# Side-chain swaps in a nanobody designed against a TfoX/Sxy family protein

The target is a TfoX/Sxy family protein from Eubacteriales, possibly a single domain of it.

Target sequence: MASSAEYVQFVCEQMRGAGEVTCRKMFGDYCLYCNGKVLGLVCDDVVYLKPTPTVQQRLPDAPRLPPYQGARPQVVLEELEDTDFLTQLIGDMWTELPFPKPKKAKRDAK

Starting nanobody, numbered sequentially along the chain: QVQLQESGGGLVQAGGSLRLSCAVSGSISSFNFLDWYRQAPGKQRELVASLIDGEFTFYADSVKGRFTITRDNAKNTVYLQMNSLKPEDTAVYYCHAIILLGGPGAKPPEYWGQGTQVTVSS

Backbone model:
């Protein structure tokens, strides 16, 4: 839907205080990412954030819903107008996001 | 530098199963998007399955419930488990990956394998 792309662009703009926030379209849904890390999804104009400790702590009353059937519940982000809040939320969640440092399991290439 | 190599394709009867493998030269945990595409004769290449950060999975409607994408970080390999195969699944299957790397405005690097043929006989 044309409004979904426009909505996703708006979402990215509201979060831009935290870094370069962009998206990748996946069939009819979007994946949001910032500075090399995936933040979450936009499915049917609903923003779902990965449930990092920061996101869960700062959005304790937010709905936790699967973005699609079979997915693990993610945190629904409803507040998109308070850009100072978003900058802090996204910036802090970013430090918790995914690549836990991989164990150096492959030194045998020497 | 990064290379993707598919294997596991072949001829299978309808209703059967195959597991495709894609070996990644380098650390697979560096790839934010790991995808399988396919291209049937006379058709455009289409996305079949996507795995985002080892967590989110997306599937084309035509394969939901039958195909499963996974990865094994220790083996630097992404898999596509294909069950209940139909003749319509006959295609060359391609492994695809994206690293969300690069500065503002830069297009993230993406990589393609050479493909493996899957043929499903009726």
């Amino acid at each position: 839907m044309a409004s979904s792309a426009e909505y996703v662009q708006f979402v990215c703009e509201q979060m831009r205080g935290a870094g370069e926030v962009t998206c990748r379209k996946m069939f009819g849904d979007y994946c949001l990412y910032c500075n090399g890390k995936v933040l979450g999804l936009v499915c049917d104009d609903v923003v779902y954030l990965k449930p990092t400790p920061t996101v869960q702590q700062r959005l304790p009353d937010a709905p936790r819903l699967p973005p699609y059937q079979g997915a693990r519940p993610q945190v629904v982000l409803e507040e998109l107008e308070d850009t100072d809040f978003l900058t802090q939320l996204i910036g802090d969640m970013w430090t918790e996001l995914p690549f836990p440092k991989p164990k150096k399991a492959k030194r045998d290439a020497k | 530098q990064v290379q993707l190599q598919e294997s596991g394709g072949g001829l299978v009867q309808a209703g059967g199963s195959l597991r495709l493998s894609c070996a990644v030269s380098g650390s697979i945990s560096s790839f934010n998007f790991l995808d399988w595409y396919r291209q049937a004769p006379g058709k455009q290449r289409e996305l079949v399955a996507s795995l985002i950060d080892g967590e989110f999975t997306f599937y084309a409607d035509s394969v939901k419930g039958r195909f499963t994408i996974t990865r094994d970080n220790a083996k630097n390999t992404v898999y596509l488990q294909m069950n209940s195969l139909k003749p319509e699944d006959t295609a060359v299957y391609y492994c695809h990956a994206i690293i969300l790397l690069g500065g503002p405005g830069a297009k993230p690097p993406e990589y393609w394998g050479q493909g493996t043929q899957v043929t499903v006989s009726s």

Every structure described here, and every gain, loss or tie, is a computed prediction and not a measurement.

## N32Q + I52N + I98L + L100Q

The candidate N32Q + I52N + I98L + L100Q ranks far worse than the starting design, which remains the template, the design on which new swaps are made. In the template, binder I52 rests against target M26, C31 and V38, I98 against target R24, and L100 against target Y33 and G36, while N32 only grazes the surface. The candidate has no reliable placement, so its contacts are unknown. Putting polar amides at the hydrophobic positions 52 and 100 is a plausible cause, though no swap is tested alone.

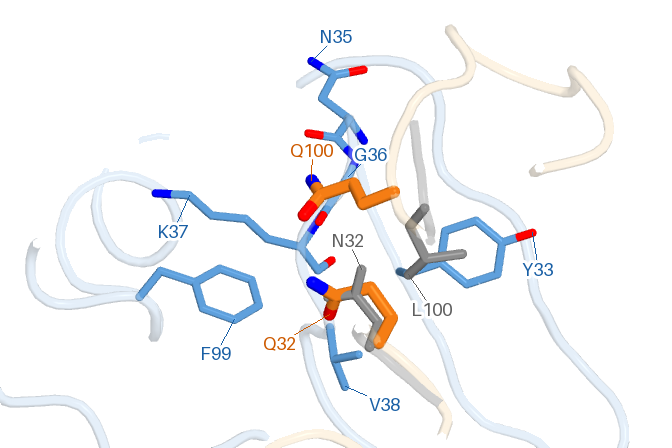
L100Q and N32Q are overlaid on the earlier pose near target Y33, G36 and V38, with old side chains gray, new ones orange and target residues blue. Each close-up shows one of several predicted models, with close polar atoms joined by dashes; the description keeps to bonds found in a majority of the models.

## E55Y + Y59I

With E55Y + Y59I, the design ranks far worse and cannot be placed with confidence. Binder E55 forms a salt bridge with target R72 in the template, which an uncharged tyrosine cannot reproduce. Binder Y59 only brushes target F27, although a β-branched isoleucine there could affect the nanobody itself.

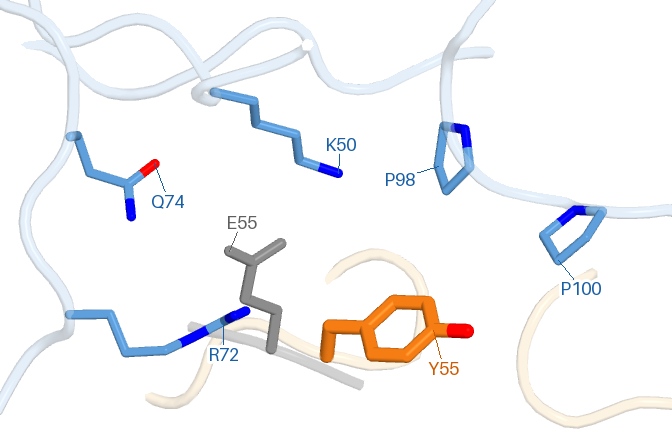
E55Y is overlaid on the earlier pose beside target K50, R72 and Q74.

## E55K + H96D + P104H + G105H

E55K + H96D + P104H + G105H also ranks far worse, again without a dependable pose. Lysine at binder position 55 would bring a positive charge toward target R72 and K50, which may be unfavorable. The CDR3 swaps confound that reading: in the template, H96 and P104 lightly touch target R24 and E20, respectively, and G105 makes a backbone hydrogen bond to that glutamate.

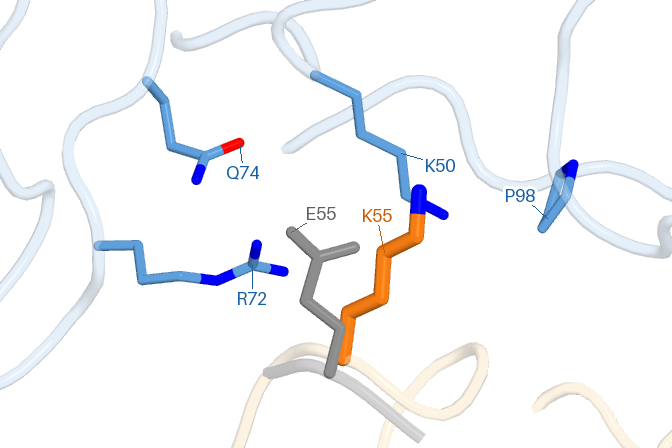
E55K is overlaid on the earlier pose among target K50, R72 and Q74.

## Y59R + G105D

The pair Y59R + G105D ranks better and becomes the template. Binder R59 skims target F27 just as the tyrosine did, and D105 gives up the glycine's backbone hydrogen bond to target E20 without finding a lasting partner. That bond is apparently dispensable, but the contacts do not explain the gain.

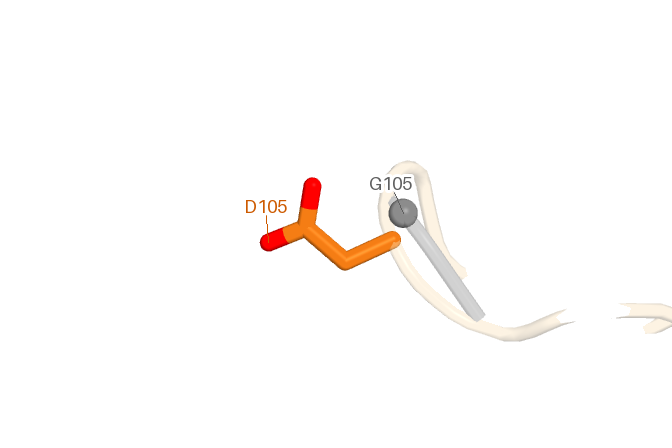
G105D is shown with the old binder laid onto the new pose and no target residue close enough to draw.

## F56W + T57E

Introducing F56W + T57E gives a better rank, and both swaps are carried forward. Binder F56 lay against target L41 and Q74; the tryptophan keeps those partners and also reaches V38, G40, K50 and Y68. Binder E57 retains the hydrogen bond to target Y68, which uses the backbone and so can survive a change of side chain. Elsewhere, binder S50 gains a hydrogen bond to target R24, and binder L101 settles against target F99. The broader indole ring, covering more of a partly hydrophobic surface, is the likeliest source of the gain, although the swaps are not separated.

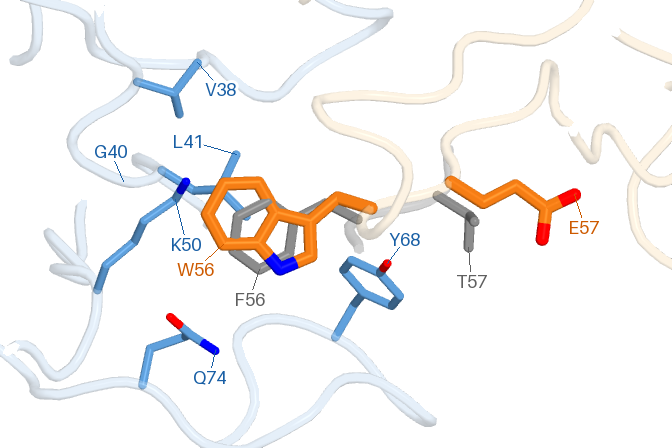
F56W and T57E are shown with target V38, G40, L41, K50, Y68 and Q74.

## S30I + N32R + A106Q + P108R

A far worse rank follows S30I + N32R + A106Q + P108R, and no trustworthy pose emerges. The original residues all make glancing contacts: S30 with target P100 to P102, N32 with target G36, V38 and P100, A106 with target E20, and P108 with target Y33. Each replacement is larger, so crowding or altered loop shapes may be responsible.

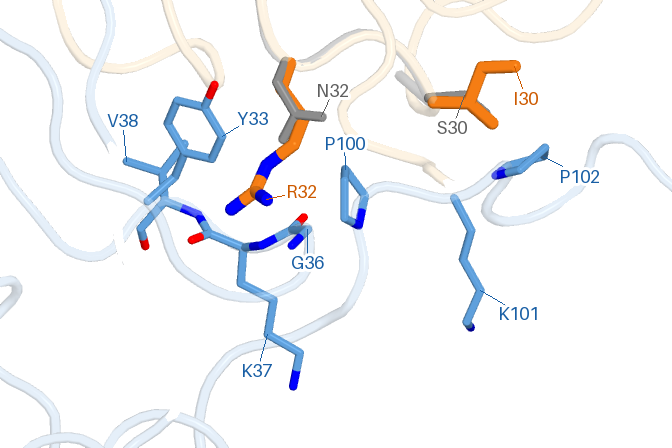
N32R and S30I are overlaid on the earlier pose near target G36, V38 and P100 to P102.

## F58M + R59Y

F58M + R59Y ranks about level with the template and is not adopted. Binder F58 spreads across target M26, F27, D29, L41 and Y68, whereas methionine holds only F27. The restored Y59 still just grazes that residue. Binder S50 loses its bond to target R24, while binder F33 picks up target M26, perhaps in partial compensation. In this pairing, a flexible hydrophobic side chain is tolerated at 58 despite covering less surface.

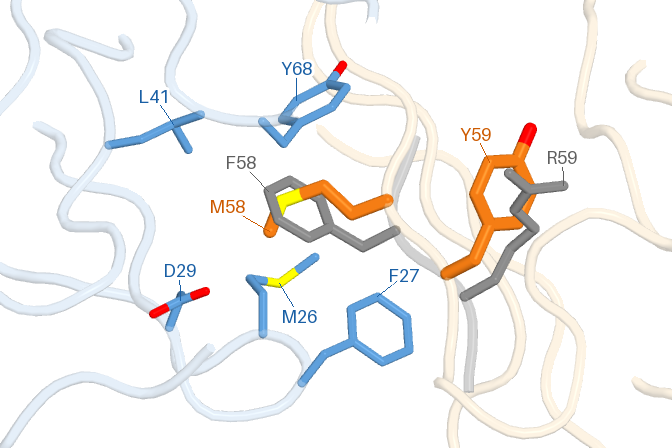
F58M and R59Y are shown with target M26, F27, D29, L41 and Y68.

## W56E + R59Y

The combination W56E + R59Y ranks far worse. The nanobody adopts a different pose, in which neither E56 nor Y59 keeps a steady contact with the target. Since R59Y was tolerated in the previous candidate, suspicion falls on W56E: a smaller, charged side chain is poorly suited to covering target V38, G40 and L41.

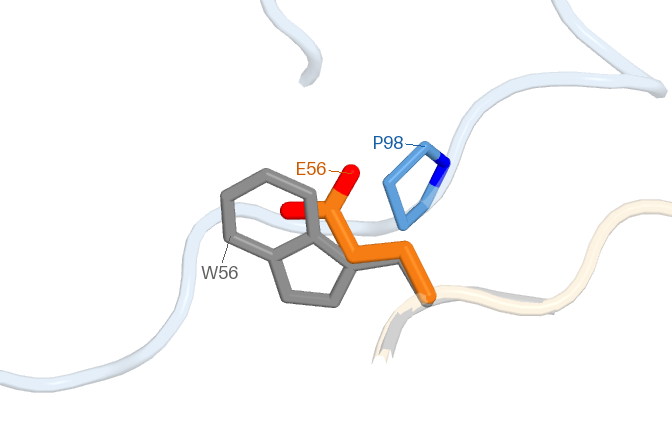
W56E is shown near target P98, with the old binder laid onto the new pose.

## F33L + L101Y

Under F33L + L101Y, the rank is far worse. Binder F33 lies against both target R24 and C31, but leucine reaches only R24. Binder Y101 leaves the leucine's contact with target F99 and merely brushes target N35 and G36. The bond from binder S50 to target R24 disappears, as does the packing of binder S27 on target P102. Either swap could account for the decline.

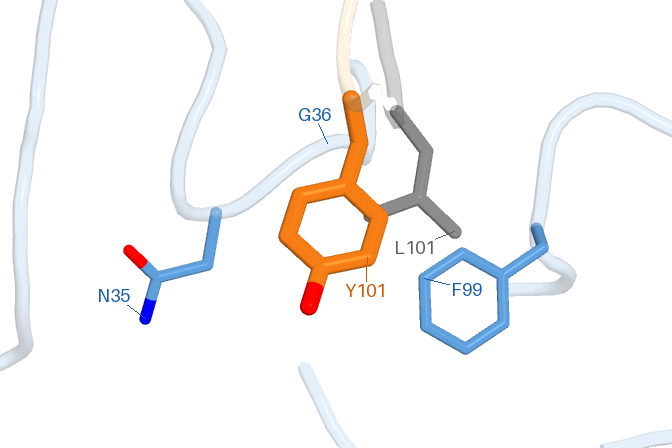
L101Y is shown beside target N35, G36 and F99.

## S29L + L101Q + G103E + K107A

The candidate S29L + L101Q + G103E + K107A ranks far worse. Binder L29 cannot make the serine's hydrogen bond to the backbone of target K101, and binder Q101 loses the leucine's hold on target F99. Positions 103 and 107 have no persistent target contact before or after. The pose shifts, separating binder S27, S50 and W56 from target P102, R24 and Q74, respectively. The disturbance is too widespread to assign to one swap.

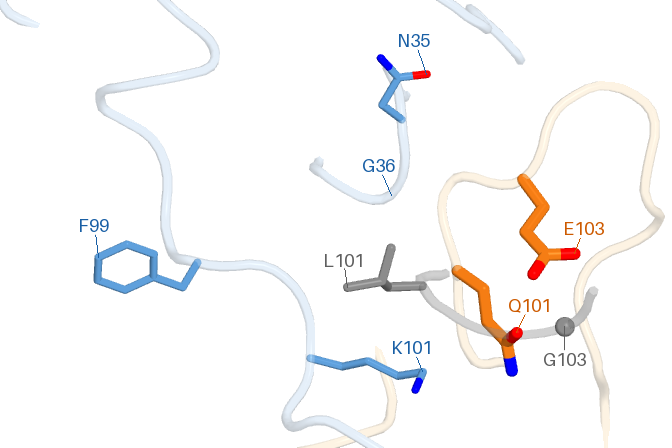
L101Q and G103E are shown with target N35, G36, F99 and K101.

## S27Q + F33P + D35N + W56Y

S27Q + F33P + D35N + W56Y ranks far worse than the template. Neutral N35 loses the salt bridge that binder D35 made with target R24, and binder Q27 no longer meets target P102. In a different pose, binder P33 lies against target P51 and Q56 instead of R24 and C31, while binder Y56 contacts target K50 and P98. Changing a charge pair and two aromatic residues together probably removes too much support for the original arrangement.

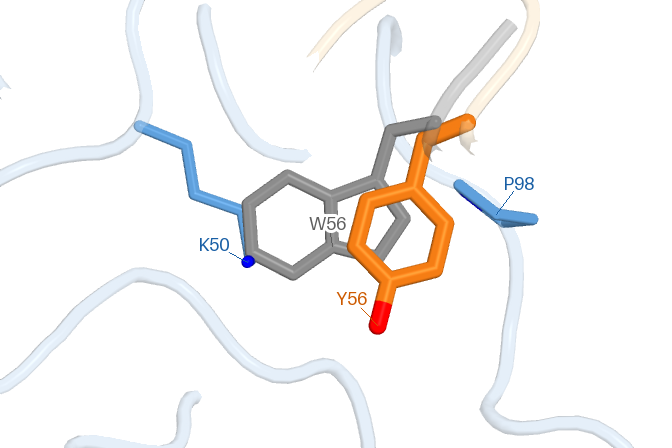
W56Y is shown near target K50 and P98, with the old binder laid onto the new pose.

## S27N + S30A + L101Y + P108L

The rank is essentially unchanged by S27N + S30A + L101Y + P108L, so the template stays. Binder N27 trades packing on target P102 for a hydrogen bond to the backbone of target K101, against which binder A30 now rests. Binder Y101 exchanges target F99 for a faint contact with G36, and L108 grazes target Y33 as the proline did. Tolerance of L101Y here suggests that F33L drove the earlier decline, unless the accompanying swaps mask a cost.

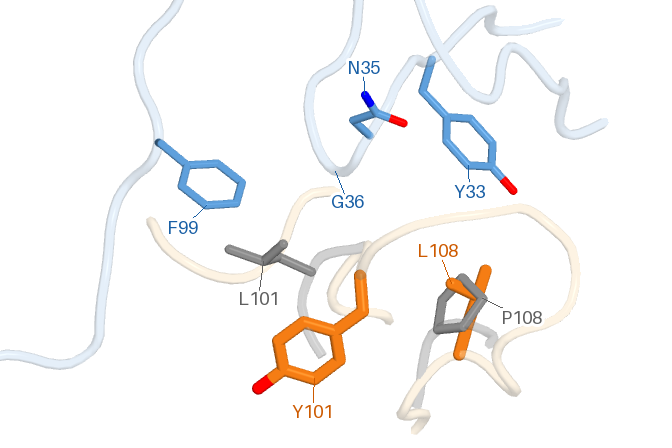
L101Y and P108L are shown with target Y33, N35, G36 and F99.

## F33N + W56H

With F33N + W56H, the candidate ranks far worse and has no credible placement. In the template, binder F33 covers target R24 and C31, and W56 covers the surface around target L41. Both replacements are smaller and more polar, and presumably cannot supply the same packing.

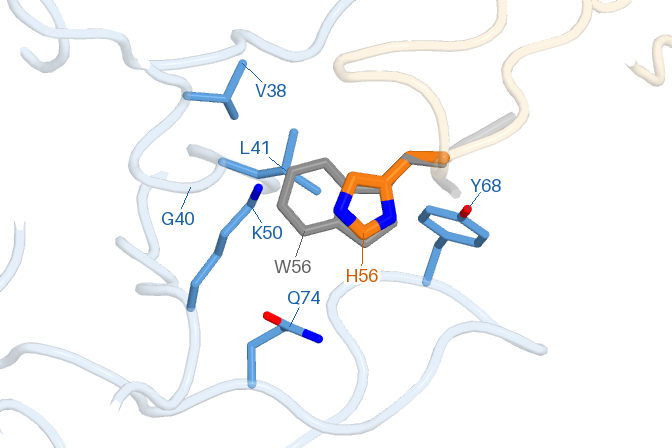
W56H is overlaid on the earlier pose among target V38, G40, L41, K50, Y68 and Q74.

## S29L + R59Y + I99D + A106G

S29L + R59Y + I99D + A106G ranks better and replaces the template. Binder L29 gives up the hydrogen bond to target K101 and packs against target P102, a contact that binder S27 now loses. Y59 remains marginal at target F27, position 99 has no stable partner in either form, and G106 drops the alanine's slight contact with target E20. Leucine suits a nonpolar proline ring, but S29L also appeared in a far worse candidate, so any benefit seems to depend on context. The other swaps may act through loop conformation.

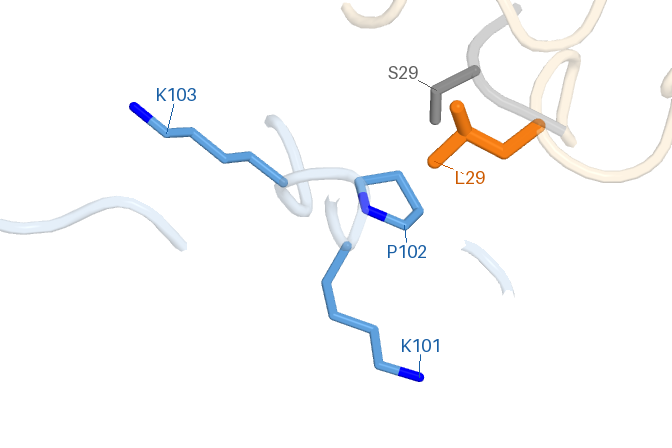
S29L is shown against target K101, P102 and K103.

## W56E + L101A

Against the new template, W56E + L101A ranks far worse. Binder E56 forms a hydrogen bond to target Y68 but loses the tryptophan's broad packing. Binder L101, which rests on target G36 in this template, becomes an alanine that scarcely reaches it. Binder S50 and F58 also lose target R24 and D29, respectively. As with the earlier W56E candidate, the result suggests that glutamate cannot stand in for the indole.

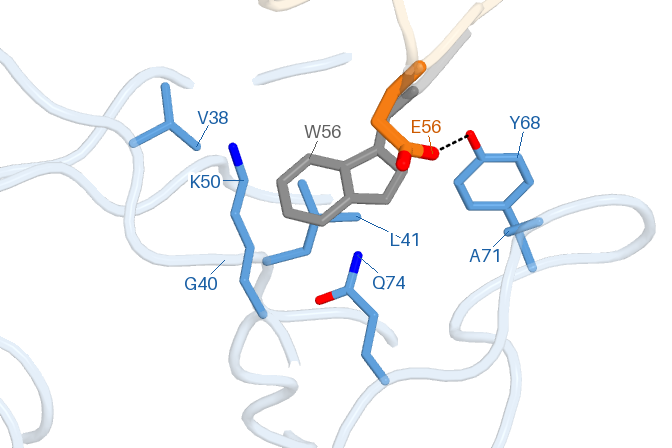
W56E is shown with target V38, G40, L41, K50, Y68 and Q74.

## S50Y + I52L

The swaps S50Y + I52L give a far worse rank. Binder Y50 exchanges the serine's hydrogen bond to target R24 for packing on target M26 and F27. Binder L52 keeps target C31 and V38, but M26 parts from both it and binder F58, and meets binder F33. Target R24 also loses its salt bridge with binder D35 and its hydrogen bond with binder Y37. The bulky tyrosine may displace this polar network, a cost its new packing does not seem to repay.

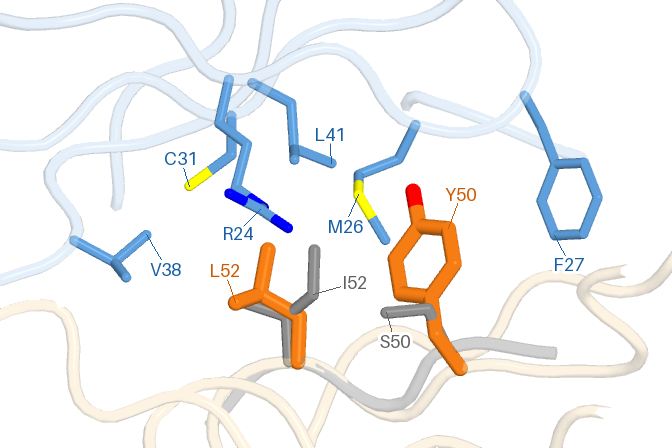
I52L and S50Y are shown with target R24, M26, F27, C31, V38 and L41.

## D35T + W56Y

D35T + W56Y ranks far worse, and its position on the target is uncertain. Threonine lacks the charge for binder D35's salt bridge with target R24, and tyrosine offers less ring surface than binder W56. Both candidates that combine a neutral residue at 35 with Y56 fare poorly, so the two effects remain entangled.

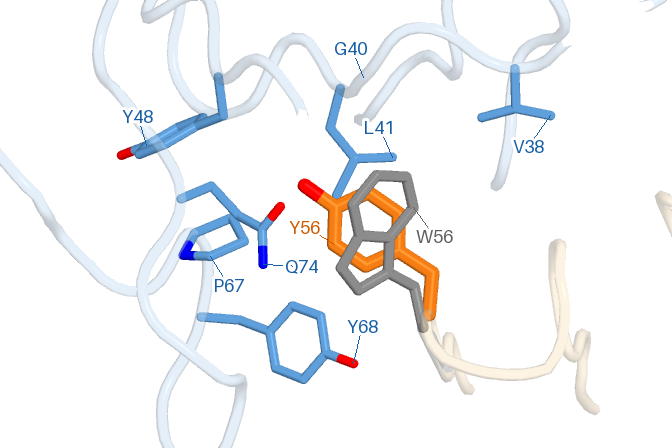
W56Y is overlaid on the earlier pose near target V38, G40, L41, Y68 and Q74.

## The resulting design and what the target favors

The best design overall is the template produced by S29L + R59Y + I99D + A106G. It ranks far better than the start and has a confidently predicted interface. Its net swaps are S29L + F56W + T57E + I99D + G105D + A106G, with position 59 back to tyrosine.

Final sequence: QVQLQESGGGLVQAGGSLRLSCAVSGSILSFNFLDWYRQAPGKQRELVASLIDGEWEFYADSVKGRFTITRDNAKNTVYLQMNSLKPEDTAVYYCHAIDLLGGPDGKPPEYWGQGTQVTVSS

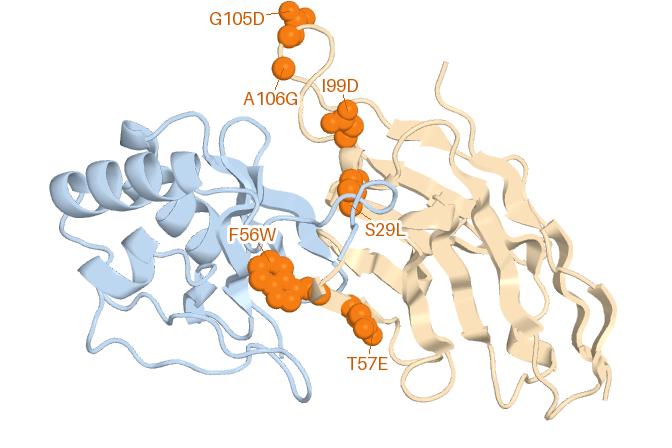
The final complex has the target in pale blue, the binder in pale orange and side chains that differ from the start as orange spheres.

The predictions favor a hydrophobic CDR2 face laid across the target's strands. Tryptophan is preferred at binder position 56, over target V38, G40, L41, K50, Y68 and Q74. Binder I52 covers target M26, C31 and V38, and binder F33 covers target R24 and C31. Position 58 suits a hydrophobic residue, with phenylalanine reaching further than methionine, and joins binder L47 and A60 around target F27. At the edges, binder L100 and L101 rest on target G36 and binder L29 on target P102, although positions 29 and 101 appear sensitive to context.

The modelled interface also favors acidic and polar partners for the target's basic residues. Target R24 pairs with binder D35, supported by hydrogen bonds from Y37 and a small S50 and by packing from I98. Target K50 pairs with binder D53. Binder E55, which begins paired with target R72 and ends hydrogen-bonded to target Q74, is best kept as glutamate, while position 57 holds target Y68 through its backbone.

The predictions discourage smaller or more polar residues at binder positions 33 and 56, polar ones at 52 and 100, loss of the acid at 35 or 55, and bulk at 50. Each of these cautions is an inference from swaps made in combination.